# Antibody variants against a molybdopterin synthase sulfur carrier

The target is the sulfur carrier subunit of molybdopterin synthase from Piscirickettsiaceae. The site spans a sheet with both hydrophobic and acidic side chains, together with adjoining loops and a helix.

Target sequence: MLNVLYFASFREVLGQAEEQLAAEYQTVNELLEALAQRGETWQQALRDNQNLQIAVNHDVAQRETTIKAGDEIAFFPPVTGG

Starting antibody Fv: VH: QVQLQESGPGLVKPSETLSLTCTVSGFSNNLAEDHWVRQAPGKGLEWLGVIDFIGARAYNTPFTSRLTISVDTSKNQFSLKLSSVTAADTAVYYCARVAYSTSSHWGQGTLVTVSS VL: EIVLTQSPDFQSVTPKEKVTITCRASQSVGTVLHWYQQKPDQSPKLLIKHVSTLLSGIPSRFSGSGSGTDFTLTINSLEAEDAATYYCQQYSSTLFTFGQGTKLEIK

Structure prediction before any mutation:
Amino acid sequence: MLNVLYFASFREVLGQAEEQLAAEYQTVNELLEALAQRGETWQQALRDNQNLQIAVNHDVAQRETTIKAGDEIAFFPPVTGG
Amino acid sequence: QVQLQESGPGLVKPSETLSLTCTVSGFSNNLAEDHWVRQAPGKGLEWLGVIDFIGARAYNTPFTSRLTISVDTSKNQFSLKLSSVTAADTAVYYCARVAYSTSSHWGQGTLVTVSS
Amino acid sequence: EIVLTQSPDFQSVTPKEKVTITCRASQSVGTVLHWYQQKPDQSPKLLIKHVSTLLSGIPSRFSGSGSGTDFTLTINSLEAEDAATYYCQQYSSTLFTFGQGTKLEIK
Repeated sequence: MLNVLYFASFREVLGQAEEQLAAEYQTVNELLEALAQRGETWQQALRDNQNLQIAVNHDVAQRETTIKAGDEIAFFPPVTGG
Repeated sequence: QVQLQESGPGLVKPSETLSLTCTVSGFSNNLAEDHWVRQAPGKGLEWLGVIDFIGARAYNTPFTSRLTISVDTSKNQFSLKLSSVTAADTAVYYCARVAYSTSSHWGQGTLVTVSS
Repeated sequence: EIVLTQSPDFQSVTPKEKVTITCRASQSVGTVLHWYQQKPDQSPKLLIKHVSTLLSGIPSRFSGSGSGTDFTLTINSLEAEDAATYYCQQYSSTLFTFGQGTKLEIK
């Protein structure tokens, strides 16, 4: 299972702070594509958001970062000024 | 090891503002959320609100008009202000830091009594 | 708002017995449901995260199950130190919600 967390404005826009997902993705980008299939809100907030910040297991990460079962993935806006 | 400690006056008069500070010590995750929770004598846990590391806040609905949570990152502190208190606000107040729902660190709690 | 309703509110229990506490959510929380233990005069302690994952140092007699709206905390062979109040808690929504609590006392 992956633990996926949404901070700040993403929490409000996406209507949830956290969810668990099956660990079926090799990279953060694959996860973002799967989330984008939920609809336009998810596409605009995450996948298509060029300012999206990502952390994996508390370390700053990129869309290409590999992920595996047990990982925690956080999505948040830029820390300063947003 | 992360430790949290509540501090502030134990007695507050009705209609005044209850003000508490939580001091965080030890190593702490940068991607954490800071919460206030209270428990009236003999009652269950009541969540008050949260401030995340971005500074975004959320408050439990009954408290949206009276509650302010703030953070001072230079002192590793976050604070609670609850205005216009009554005897119903008498409770043990806990601060907590939650990192990714994978860890949860709580202060020991501080009793605040609202009385004339 | 998600309301968590626990059952029972109170239970007097005998050591070595199996104890089951339920938590029902007013709408689905998926698997983002946690259990806290609070002993008298102590702060709450996270016991189980994400329905079934025990925190480090938690005895294996504790287990959790469920998904969606119905969840169960089980204590298999109760110990005297397990006398406490247990709370379910969710954070799948934008707000934290606690159940009303289940108090266990030793007979």

HC and LC mark the binder's heavy and light chains, and numbering is sequential along each chain. All structures and outcomes here come from computation, and none is measured. Each variant is built on the current lead and compared with it.

## LC V32H

LC V32, in CDR-L1, rests against target E18. What happens when histidine takes its place?

The variant scores below the starting design, which remains the current lead. It cannot be placed reliably on the target, so its contacts are unknown. The ring may be too bulky for the space valine fills.

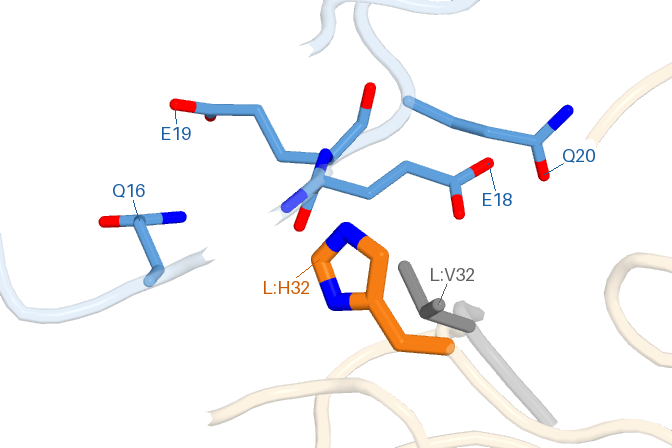
LC V32H overlaid on the earlier pose near target Q16, E18, E19 and Q20, with the old side chain gray, the new one orange and target residues blue. These views use one predicted model apiece and draw its polar contacts as dashes; the text goes by what most predictions agree on, which may be fewer bonds.

## LC T31N

LC T31 hydrogen-bonds to target Q20. Does a switch to asparagine matter?

Predicted binding is essentially unchanged, and threonine stays. Asparagine only grazes target Q20, which suggests that the hydrogen bond contributes little.

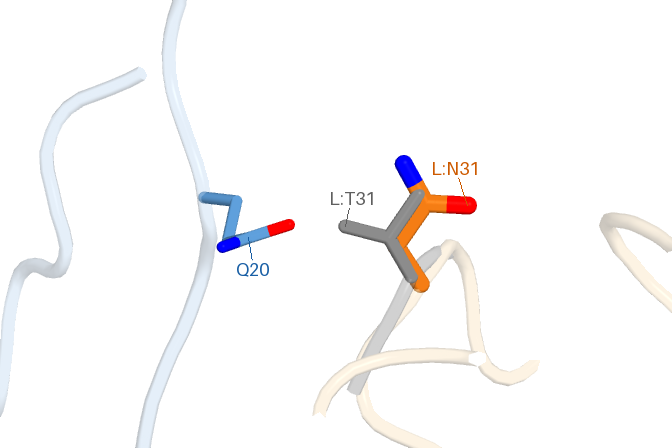
LC T31N beside target Q20.

## LC Y91T

In CDR-L3, LC Y91 hydrogen-bonds to target R11 and lies against target A17. How does the much smaller threonine fare?

It brings a predicted gain and joins the current lead. Threonine makes only slight contact with target A17 and E18, and HC D52 loses its salt bridge to target R11. However, LC S92 gains a backbone hydrogen bond with target E18, and LC T94 reaches target Q16. Removing the ring may let the loop settle against the target strand.

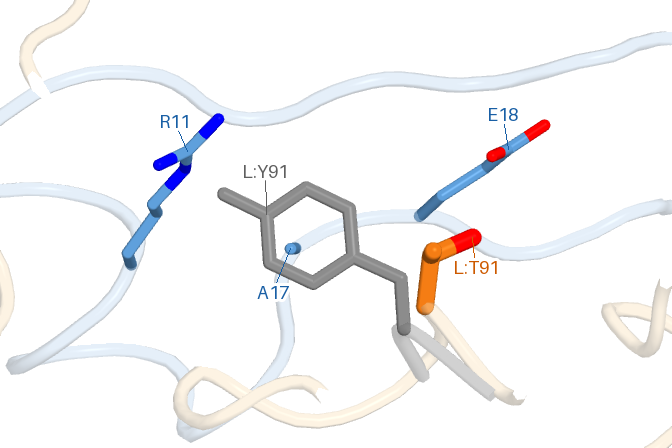
LC Y91T with target R11, A17 and E18.

## HC Y100L/S101D with LC V32K

In CDR-H3, HC Y100 covers target L5 and F7, while HC S101 brushes target N3, H58 and E72. LC V32 meets target E18 and E19. What follows from replacing all three?

The predicted loss is large, and none is kept. No dependable pose emerges to explain it. Lost aromatic packing, an aspartate near target E72 and crowding by lysine are all possible causes.

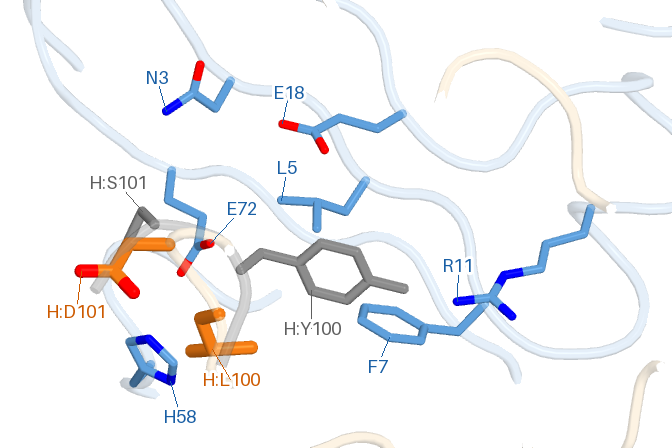
HC Y100L/S101D overlaid on the earlier pose, with target N3, L5, F7, R11, E18, H58 and E72.

## HC N29H/F53T with LC T94D

HC N29 skims target H58, HC F53 sits against target F7 and F76, and LC T94 contacts target R11, G15 and Q16. How do histidine, threonine and aspartate compare?

Together they underperform in silico, so the current lead stands. The new contacts are uncertain. Losing the phenylalanine ring is a plausible cost, but this variant cannot separate the substitutions.

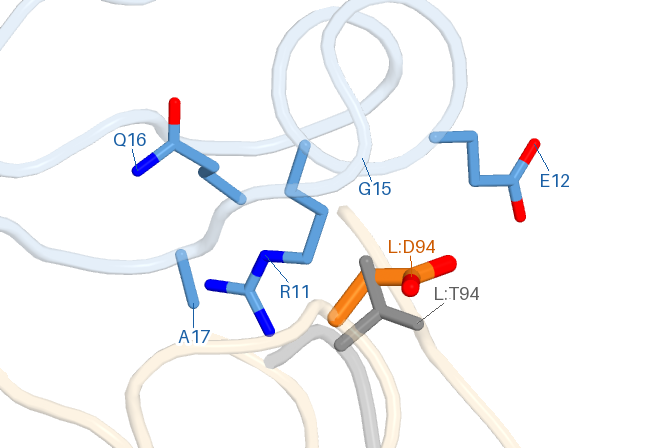
LC T94D with target R11, E12, G15, Q16 and A17.

## HC A56M

HC A56, in CDR-H2, touches target A8. What does a longer hydrophobic side chain do here?

The predicted effect is negative, and alanine is retained. Methionine still contacts only target A8, while HC D52 loses its packing against target F7 and LC S92 its backbone bond with target E18. The extra bulk may shift the binder.

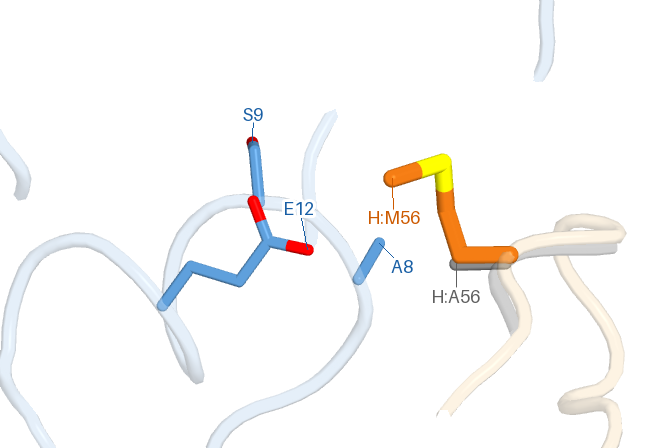
HC A56M near target A8, S9 and E12.

## HC A58F

HC A58, also in CDR-H2, has no consistent contact with the target. What comes of placing phenylalanine there?

The variant scores far above the current lead and replaces it. The ring lies against target A8, R11 and E12, probably covering surface that alanine cannot reach, since even charged side chains have nonpolar stems. Elsewhere, LC T94 gives up target Q16 but gains backbone-mediated hydrogen bonds with target R11, and HC N29 settles against target H58.

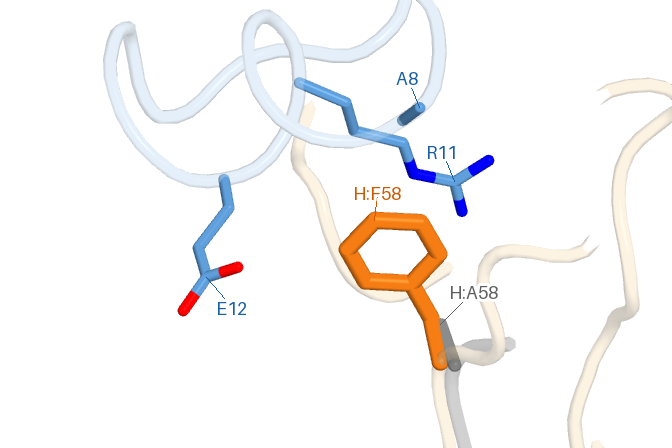
HC A58F with target A8, R11 and E12.

## HC N30F/L31M/Y100S

In CDR-H1, HC N30 has no regular partner and HC L31 touches target H58. HC Y100 now rests on target L5 and E72. How does changing both loops play out?

This combination is predicted to bind better, and all three substitutions carry forward. HC F30 meets target H58 and F76, HC M31 extends across target F7, A55, H58 and A74, and HC S100 contacts target H58. Broader hydrophobic coverage may outweigh the lost tyrosine contacts, though no single substitution can take the credit.

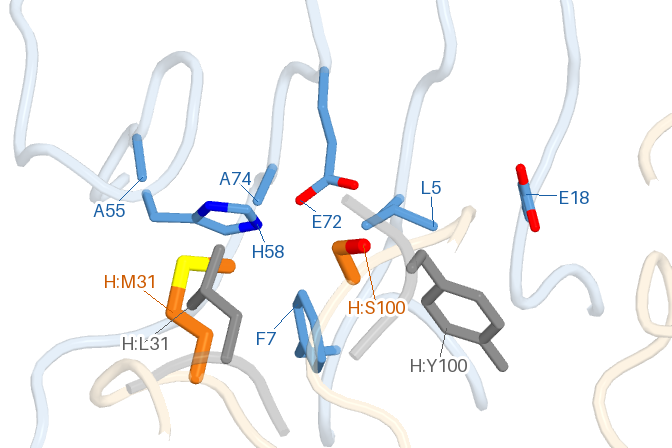
HC L31M/Y100S with target L5, F7, E18, A55, H58, E72 and A74.

## HC F53T

HC F53 nestles against target F7, F76 and V79. What does threonine do when introduced alone?

A large predicted loss follows, and phenylalanine stays. Threonine scarcely reaches target F7. Contacts also lapse between HC F30 and target F76 and between HC I54 and target P77, as does the backbone bond from HC S101 to target E72. The ring appears to anchor a wider hydrophobic cluster.

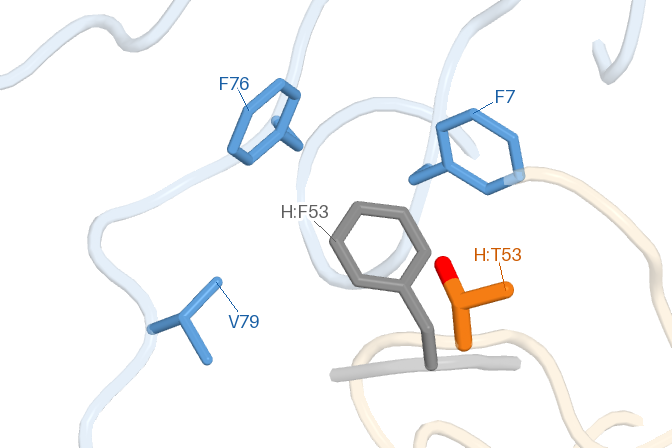
HC F53T with target F7, F76 and V79.

## HC F58Y

HC F58 spans target A8, R11 and E12. What difference does an added hydroxyl make?

The variant scores far below the current lead and is dropped. Tyrosine keeps those contacts and adds a hydrogen bond to the backbone of target A8. Yet HC N29 loses target H58, LC F96 loses target A17, and the LC T94 backbone loses its bond to target R11. Accommodating the hydroxyl may pull the rest of the interface out of position.

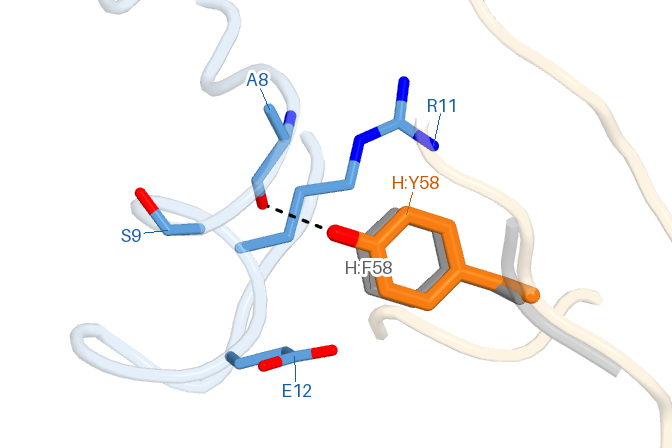
HC F58Y with target A8, S9, R11 and E12.

## HC N29D/D52E/F58T

HC N29 touches target H58, HC D52 meets target F7 and bonds to the backbone of target A8, and HC F58 covers target A8, R11 and E12. What is the net effect of these substitutions?

The variant is predicted to bind much worse and is set aside. HC D29 adds a hydrogen bond to target H58 and HC E52 a salt bridge to target R11. However, HC T58 makes no lasting contact, and CDR-H1 loses packing against target F76 and A74. The new polar bonds probably cannot make up for the missing ring, although the substitutions are not isolated.

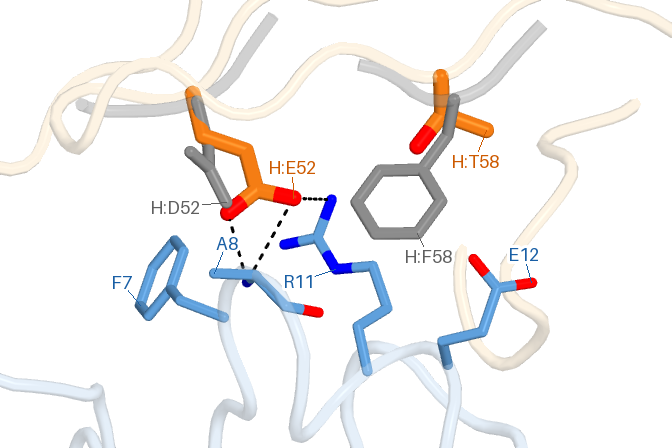
HC D52E/F58T with target F7, A8, R11 and E12.

## HC A56T/S100K/S101L

HC A56 touches target A8, HC S100 touches target H58, and HC S101 hydrogen-bonds to target E72 through both backbone and side chain. How do larger residues perform?

They underperform in silico and are not adopted. Each keeps its partner, but leucine merely leans on target E72, and HC N29 and HC F58 slip off target H58 and A8, respectively. Depriving a carboxylate of its hydrogen bonds may account for part of the loss.

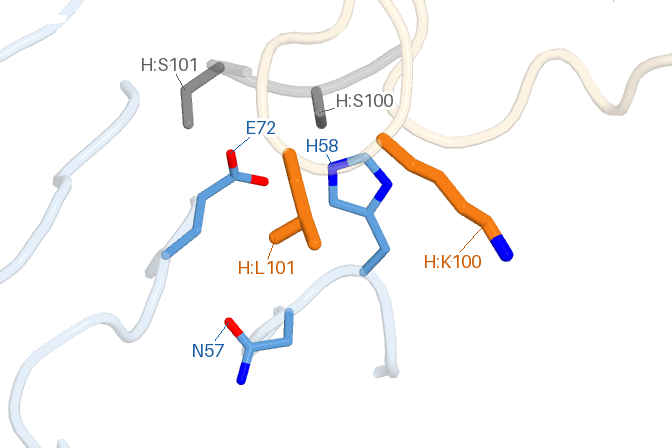
HC S100K/S101L near target N57, H58 and E72, with the old binder overlaid on the new pose.

## HC F30H/A99V/T102D

HC F30 lies against target H58 and F76, HC A99 just reaches target H58, and HC T102 has no stable contact. Where does this variant rank?

It scores below the current lead, which is retained. All three new residues only brush target H58, and HC M31 loses target A74, although HC S100 gains a hydrogen bond to target E72. Thinner hydrophobic packing by CDR-H1 is a likely contributor.

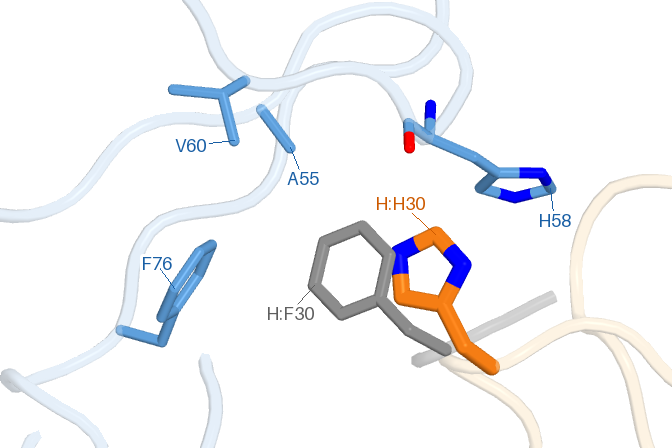
HC F30H with target A55, H58, V60 and F76.

## HC F58H

HC F58 rests on target A8, R11 and E12. How does a smaller, polar ring compare?

The result is a predicted loss, so phenylalanine remains. Histidine contacts target R11 and E12 and hydrogen-bonds to the latter, but misses target A8. HC F30 also loses target F76, and the LC T94 backbone its bond to target R11. This position seems to prefer a fully nonpolar ring.

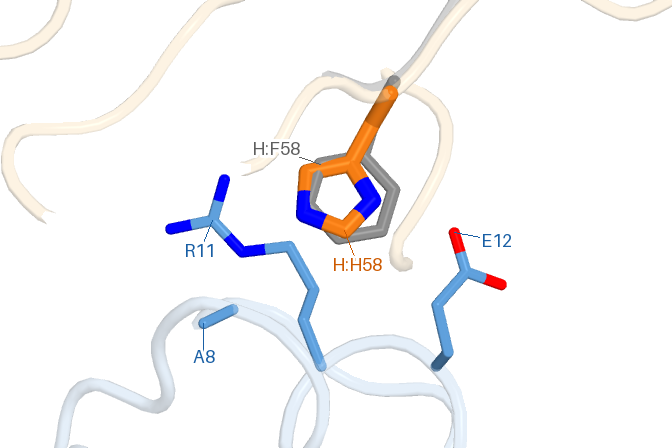
HC F58H with target A8, R11 and E12.

## HC F53Y

HC F53 contacts target F7, F76 and V79. What happens when it becomes tyrosine?

The predicted effect is strongly negative, and the substitution is discarded. Tyrosine keeps target F7 and F76 but not V79. HC F30 and HC I54 lose target F76 and P77, respectively, while HC S100 gains a hydrogen bond to target E72. The hydroxyl probably fits poorly in this hydrophobic cluster.

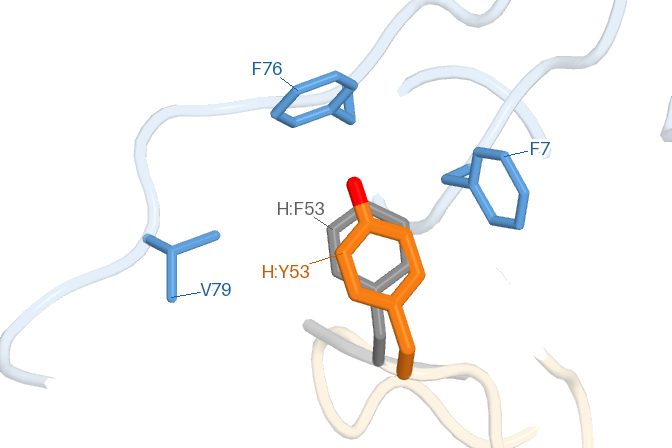
HC F53Y with target F7, F76 and V79.

## HC N30F/L31M/A58F/Y100S with LC Y91T

The best design of the series carries these five substitutions. It scores far above the start, and its interface is predicted with confidence.

Final sequence: VH: QVQLQESGPGLVKPSETLSLTCTVSGFSNFMAEDHWVRQAPGKGLEWLGVIDFIGARFYNTPFTSRLTISVDTSKNQFSLKLSSVTAADTAVYYCARVASSTSSHWGQGTLVTVSS VL: EIVLTQSPDFQSVTPKEKVTITCRASQSVGTVLHWYQQKPDQSPKLLIKHVSTLLSGIPSRFSGSGSGTDFTLTINSLEAEDAATYYCQQTSSTLFTFGQGTKLEIK

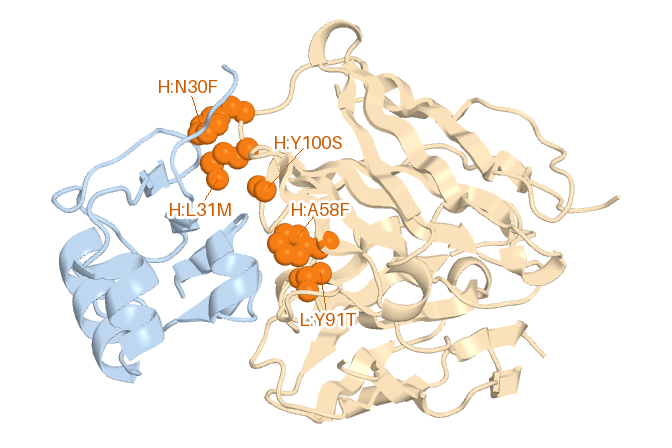
The whole final complex, with the target pale blue, the binder pale orange and side chains that differ from the start as orange spheres.

The predictions favor hydrophobic coverage by the heavy chain. The clearest preferences are phenylalanine at HC 53, against target F7, F76 and V79, and at HC 58, against target A8, R11 and E12. HC F30, HC M31 and HC I54 extend that surface, though their individual contributions are untested.

Polar contacts complete the modelled interface: HC E33 pairs with target R11, HC S101 with target E72, LC H50 with target E18, and the LC S92 backbone with target A17 and E18. Compact side chains are favored at HC 56, LC 32 and LC 91.

The predictions argue against adding bulk at those compact positions, and against smaller or more polar replacements for HC F53 and HC F58, even tyrosine. A new hydrogen bond or salt bridge does not appear to repay disrupted packing around these rings.